Swapping side chains on a minibinder against a Kordia protein

Our target is a glycoside hydrolase family 13 N-terminal domain-containing protein from Kordia, possibly just one domain of it. The site consists of a strand and neighbouring loops.

Target sequence: MKQLKIIVATLVLFSIASCVQETHEKSITFKVDMNAIDNAQNVGMKGNFTNPSWQKMIPLTDENNDGIYEVTIRRKTASNAIQFKFVNQNEHYELRDQPNRSLKLEYKPQTITYETIFDVKEATITTK

Starting minibinder, 64 residues: MEKIKFTVENEKGKLKIVVKRDEEKGIWKVTIYDEDGEYIVMNLSTKKSQLIEEVKKKVKIILQ

The predicted pose of the binder on its target:
Amino acid sequence: MKQLKIIVATLVLFSIASCVQETHEKSITFKVDMNAIDNAQNVGMKGNFTNPSWQKMIPLTDENNDGIYEVTIRRKTASNAIQFKFVNQNEHYELRDQPNRSLKLEYKPQTITYETIFDVKEATITTK
Amino acid sequence: MEKIKFTVENEKGKLKIVVKRDEEKGIWKVTIYDEDGEYIVMNLSTKKSQLIEEVKKKVKIILQ
């Protein structure tokens, strides 16, 4: 009976490890149009998907100087949504007194592009 | 192919940075990895002489 107890315990450990690997890769490109903003500097985003939540600013850049700032975030997650806002000048949040932006995530690998205008809640979301 | 790697660490975390030249687009691709292997990508057109200082500024913002 001693060998049976060892075999059962080993099988349970393998089963538990298998159950915790249901994350999916997300590649999310964020694009925010800052052309209506007089002084776009230190453009970034904050959201509930960082650790600590809402504390970490992720910078966006405008390498072609067209006023559209972007960043791509690659992560593995089982989350069904993220909440976020864009910021100007390190900490001036958009959409004052309005709800946070929300992006729904599906339970599969996704490549997503989220395009919007600073202070405009509507966005164009493209999923491949 | 030009490639620069370095690490930045403080009490808030440790990030590994890889900077590559994208010759076709004439830009710098900056990839910033955390300790779990998740990462962000940003592109810069900064002059090479100012590139590392600009990258360090972005990284320090993430780590604050």
């Amino acid at each position: 009976m001693k060998q049976l107890k060892i075999i059962v315990a080993t099988l349970v450990l393998f089963s538990i490890a298998s159950c915790v690997q249901e994350t999916h890769e997300k590649s999310i490109t964020f694009k925010v149009d800052m052309n209506a903003i007089d002084n776009a500097q230190n453009v970034g985003m904050k959201g509930n998907f960082t650790n600590p939540s809402w504390q970490k600013m992720i910078p966006l850049t405008d390498e072609n100087n067209d006023g559209i700032y972007e960043v791509t975030i690659r992560r593995k997650t089982a989350s069904n949504a993220i909440q976020f806002k864009f910021v100007n000048q390190n900490e001036h949040y958009e959409l004052r007194d309005q709800p946070n932006r929300s992006l729904k995530l599906e339970y599969k690998p996704q490549t997503i592009t989220y395009e919007t205008i600073f202070d405009v809640k509507e966005a164009t979301i493209t999923t491949k | 192919m030009e490639k620069i790697k370095f690490t930045v660490e403080n009490e808030k975390g440790k990030l590994k940075i890889v900077v590559k030249r994208d010759e076709e687009k004439g830009i710098w691709k900056v990839t910033i990895y955390d300790e779990d292997g998740e990462y962000i990508v940003m592109n810069l057109s900064t002059k090479k002489s100012q590139l590392i200082e600009e990258v360090k500024k972005k990284v320090k913002i993430i780590l604050q």

Nothing here is measured in a lab: every structure and outcome is a computer prediction. Residues belong to the binder unless assigned to the target. The starting design, our first lead, pairs its fourth strand with the target's strand and rests its helix against a target loop.

Does F6L/N43E/L44I compromise recognition? F6 has no steady contact, N43 hydrogen-bonds to target T61, and L44 lies against that threonine. Yes, predicted recognition falls sharply, with no reliable pose to show which swap is responsible.

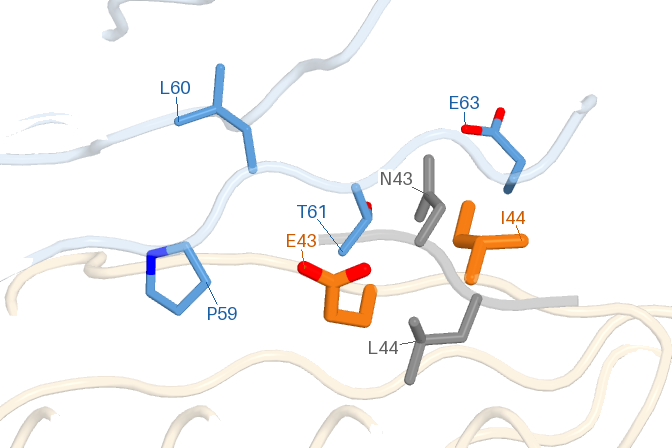
L44I/N43E overlaid on the earlier pose near target T61 and E63, with old side chains gray, new ones orange and target residues blue. These views use one predicted model apiece and draw its polar contacts as dashes; only those that persist from model to model count as bonds in the text.

Is Y39F/V41F/I61T an upgrade or a downgrade? Y39 and V41 pair backbones with target R74 and T72, while helix residue I61 touches target M57 and P59. A large predicted downgrade, with no clear placement on the target.

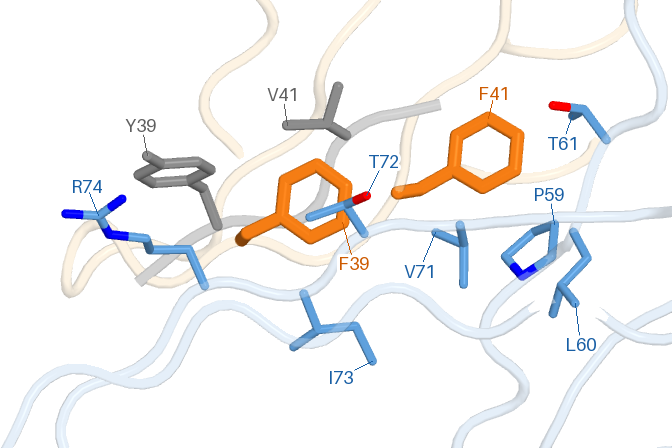
Y39F/V41F overlaid on the earlier pose near target T72 and R74.

Should E9K/G13E/Y39D bind worse than the current lead? E9 and loop residue G13 lack steady contacts, and Y39 leans on target R74. No, it is predicted to bind better, and becomes the current lead. D39 keeps the backbone bond and adds a salt bridge to target R74, E13 bridges to target K56, and K9 finds no partner. Matching those positive target charges probably helps.

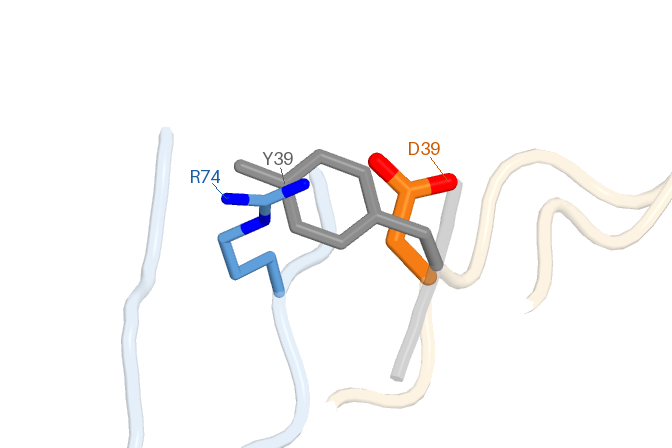
Y39D beside target R74.

What does I27L/G37K/I61N do to binding? I27 grazes target E63, G37 grazes target R74 to K76, and I61 covers target M57 and P59. Predicted binding suffers badly. L27 and K37 touch target E63 and N51, but N61 loses target P59, perhaps because an amide suits that nonpolar ring poorly.

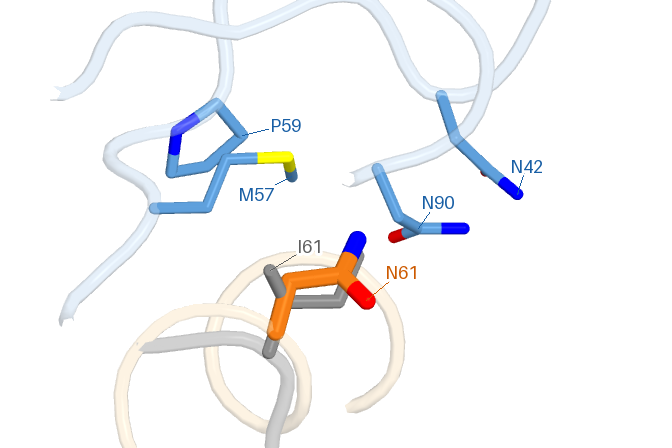
I61N beside target M57 and P59.

Does E38D/M42Q/L44I leave binding better or worse? Along the fourth strand, E38 touches target I73, M42 target P59 and T61, and L44 target T61. Far worse, the prediction says, offering no dependable pose. Polar glutamine in a greasy contact is one suspect.

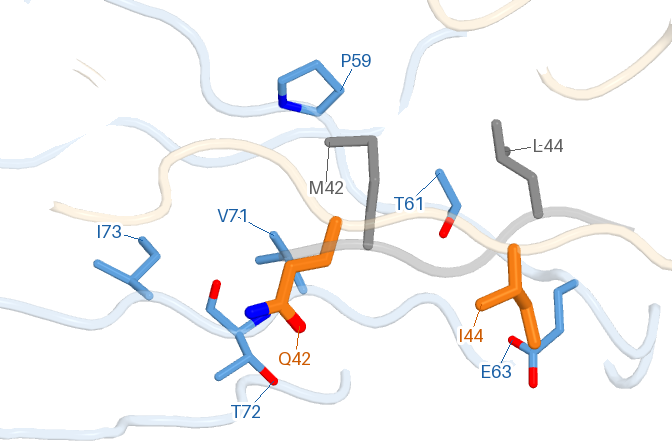
M42Q/L44I overlaid on the earlier pose near target P59 and T61.

Does D36S/D39W/K58W compromise recognition? D36 brushes target N51, D39 bridges to target R74, and helix residue K58 meets target P59. Yes, modelled recognition is severely compromised. Both tryptophans touch the target, but the salt bridge disappears along with some neighbouring packing, which may explain the drop.

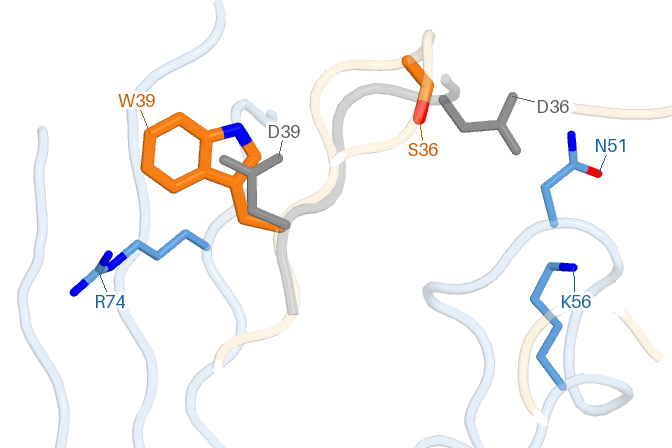
D36S/D39W beside target N51, K56 and R74.

Is D39V/N43H/K58R a step up or down? D39 pairs with target R74, N43 bonds to target T61, and K58 rests on target P59. A long step down in predicted binding, and the pose is uncertain. Valine cannot form a salt bridge, which plausibly contributes.

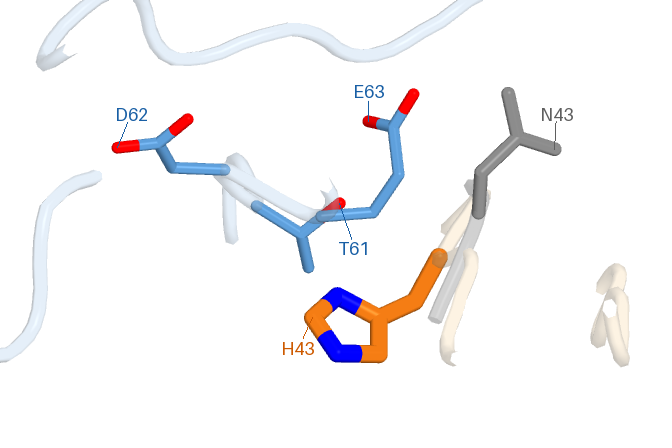
N43H overlaid on the earlier pose near target T61 and E63.

Would you expect D39Q/K58P/I62R to bind worse than the current lead? D39 holds target R74, while K58 and I62 share target P59. Yes, it is predicted to bind far worse, with no settled pose. Besides the lost acid, proline may disrupt the helix.

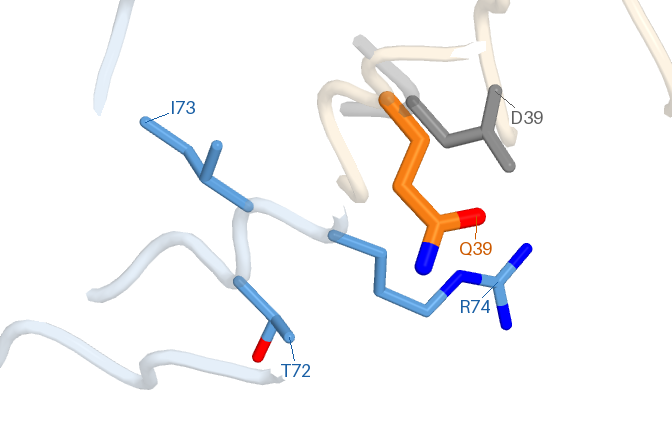
D39Q overlaid on the earlier pose near target R74.

How does D39M/V41F/S45H affect binding? The old residues hydrogen-bond to target R74, T72 and E63, respectively. The computed effect is strongly unfavourable. No trustworthy complex emerges, so lost charge and added bulk are only guesses at the cause.

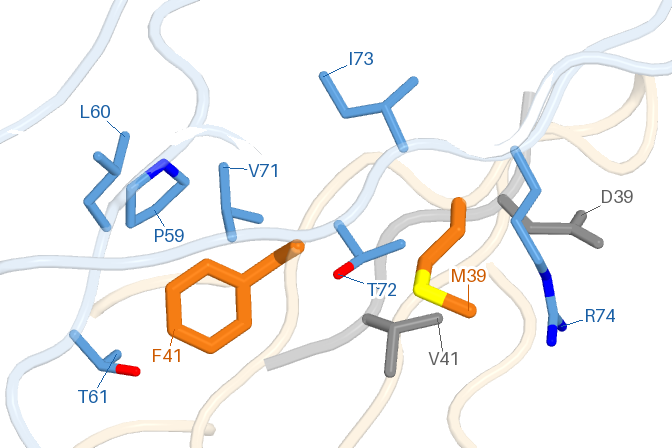
D39M/V41F overlaid on the earlier pose near target T72 and R74.

Is binding better or worse with E13M/Y33I/V41P? E13 bridges to target K56, Y33 skims target R74, and V41 pairs with target T72. Much worse in the prediction, without a convincing pose. Proline lacks a backbone amide hydrogen and probably spoils strand pairing.

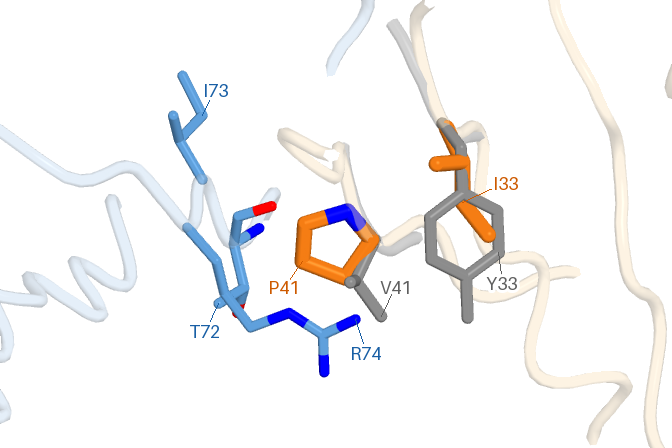
Y33I/V41P overlaid on the earlier pose near target T72 and R74.

Does E35V/E38D/M42L compromise recognition? E35, in the third strand, has no steady partner, E38 touches target I73, and M42 meets target P59 and T61. No, predicted recognition improves, and this design becomes the current lead. V35 grazes target I58, D38 gains a salt bridge to target R75, and L42 fits against target P59 and V71. Unchanged D36 now settles against target T50 and N51. The gain may come from this whole region fitting better, though no swap is isolated.

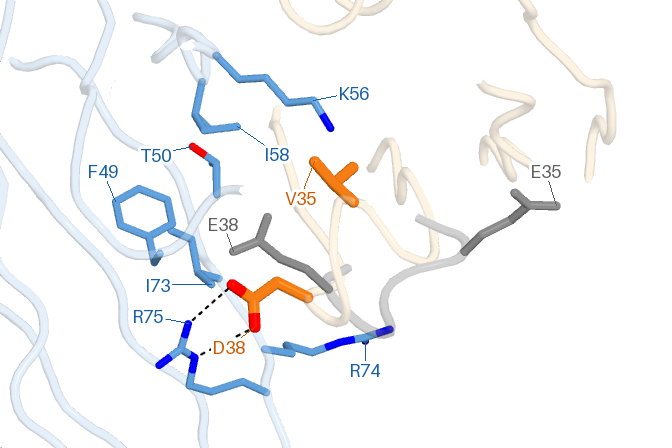
E35V/E38D beside target I58, I73 and R75.

Is D38E/D39Y/L42M, which restores three starting residues, an upgrade or a downgrade? D38 and D39 bridge to target R75 and R74, and L42 touches target P59 and V71. A steep predicted downgrade. E38 keeps its bridge, but Y39 cannot, M42 misses target V71, and D36 loses its bond to target N51. Those losses may add up.

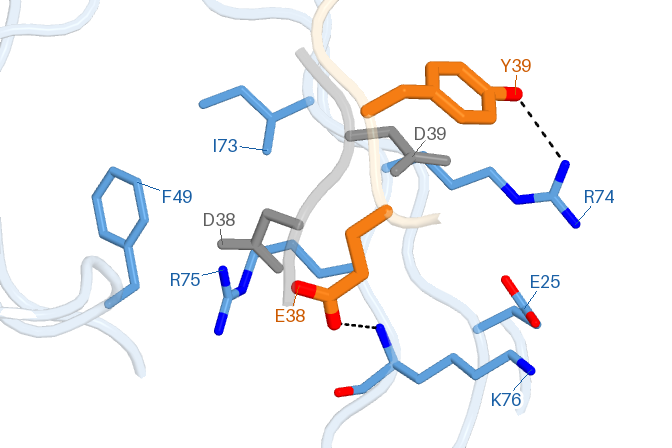
D38E/D39Y beside target R74, R75 and K76.

Should E13S/D36Y/D38E bind worse than the current lead? E13 and D36 both bridge to target K56, and D38 to target R75. Yes, it is expected to bind far worse. E38 still bridges and Y36 still packs, but the bridges to target K56 and the bond to target N51 vanish, suggesting that packing cannot replace them.

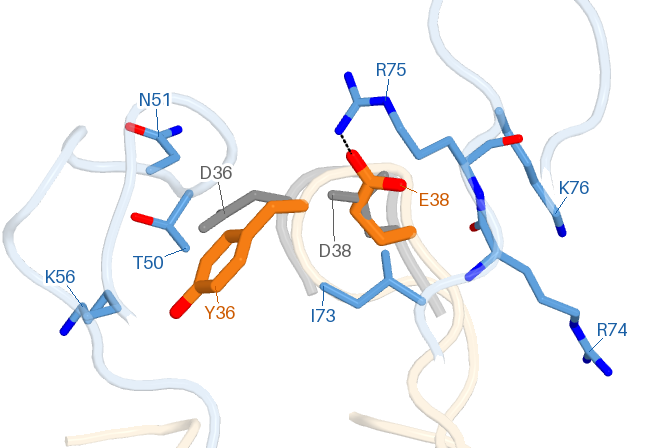
D36Y/D38E beside target N51, K56 and R75.

What is the effect of D36S/L44N/I62W? D36 engages target T50, N51 and K56, L44 touches target T61, and I62 covers target I58 and P59. Modelled binding suffers greatly, and with the pose unresolved, contacts cannot tell us why.

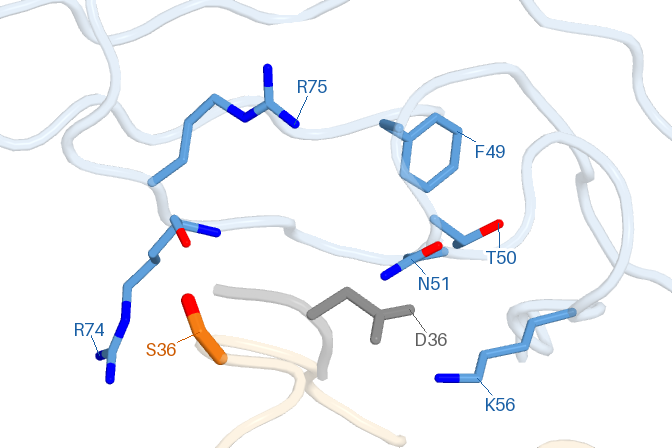
D36S overlaid on the earlier pose near target N51 and K56.

Does D36S/I40V/L42N leave us better or worse off? D36 bridges to target K56, I40 sits against target I58 and I73, and L42 against target P59 and V71. Predicted binding is far worse, with no firm placement. Losing both an acid and hydrophobic surface is a plausible cause.

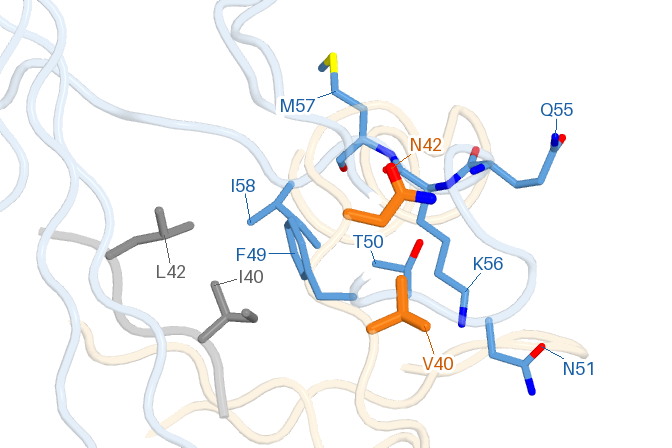
I40V/L42N overlaid on the earlier pose near target M57 and I58.

Does E13D/D36E/S45T compromise recognition? E13 and D36 share target K56, and loop residue S45 bonds to the backbone of target E63. Yes, predicted recognition declines, though less steeply than in the other setbacks. T45 keeps its bond, but neither acid now bridges to the lysine, so length seems to matter as well as charge.

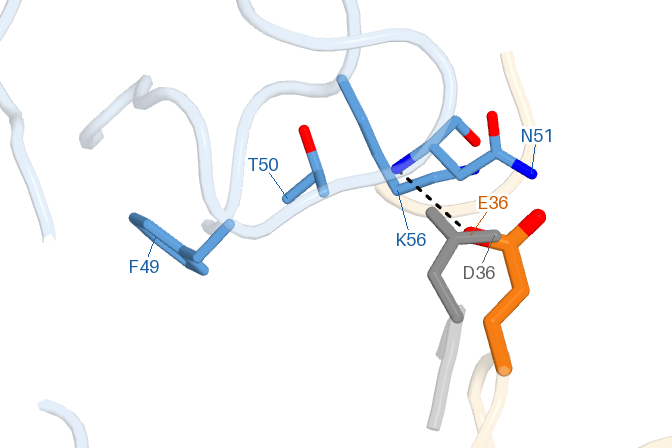
D36E beside target N51 and K56.

Upgrade or downgrade for E13Y/V35L/I62H? E13 pairs with target K56, V35 brushes target I58, and I62 lies on target I58 and P59. A major computed downgrade. Y13 and L35 find no steady partners, and H62 shifts to target M57. Losing the bridge and the helix's nonpolar contacts probably matters.

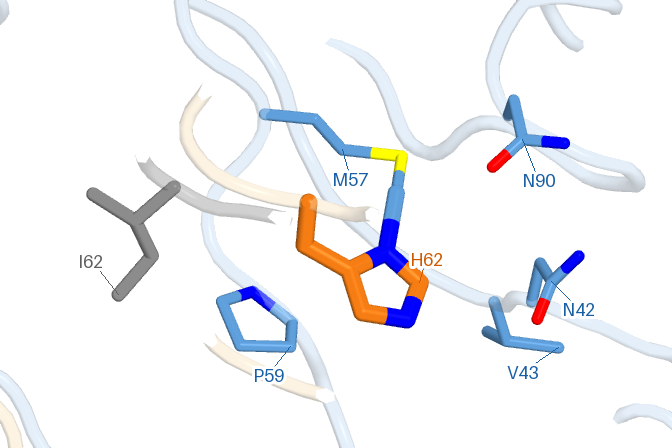
I62H near target M57 and P59, with the old binder overlaid on the new pose.

Should we expect weaker binding from D39Q/L42F/N43E? D39 bridges to target R74, L42 meets target P59 and V71, and N43 contacts target T61 and E63. Yes, the prediction is much weaker binding and no reliable pose. Possibly F42 crowds its neighbours and E43 repels target E63, on top of the lost bridge.

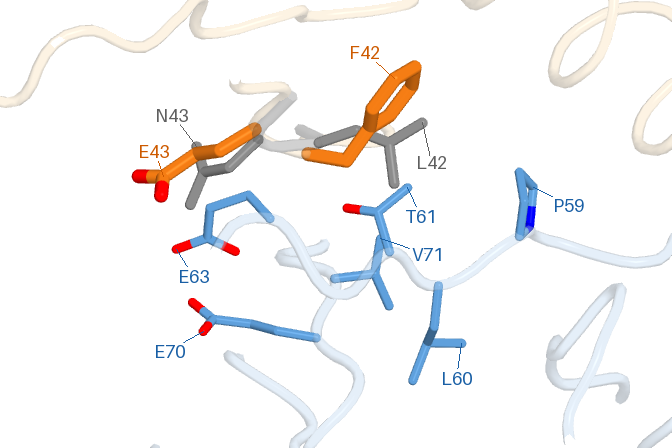
L42F/N43E overlaid on the earlier pose near target P59, E63 and V71.

Does E13V/I40K/N43S bind better or worse? E13 holds target K56, I40 nestles against target I58 and I73, and N43 bonds to target T61. Far worse by prediction, with its position in doubt. Placing a lysine between isoleucines is likely costly.

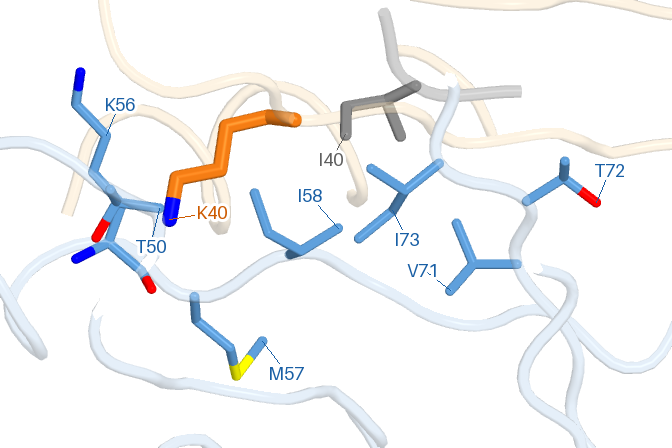
I40K overlaid on the earlier pose near target I58 and I73.

The best design overall carries E9K/G13E/Y39D and E35V/E38D/M42L. It is predicted to bind far better than the start, with a confidently modelled interface.

Final sequence: MEKIKFTVKNEKEKLKIVVKRDEEKGIWKVTIYDVDGDDIVLNLSTKKSQLIEEVKKKVKIILQ

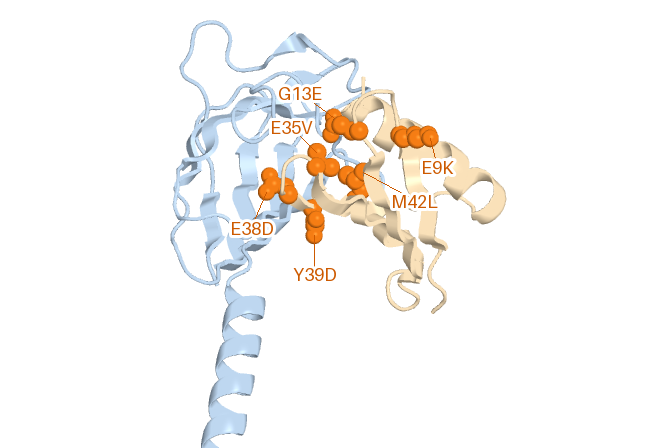
The whole final complex, target pale blue and binder pale orange, with side chains that differ from the start as orange spheres.

So what does this target want? The predictions favour a strand whose positions 39 and 41 pair backbones with target R74 and T72, continued by hydrogen bonds from N43 and S45 to target T61 and E63. They favour acids of suitable reach: E13 and D36 for target K56, D38 for target R75, and D39 for target R74. They also favour aliphatic side chains at 40, 42, 61 and 62 over the patch formed by target M57, I58, P59, V71 and I73, with L44 against target T61.

Because the swaps come in groups, each single-position rule is an inference. Still, the predictions argue against removing or resizing those acids, putting polar side chains on the hydrophobic patch, adding aromatic bulk at 41 or 42, and placing proline in the pairing strand or the helix.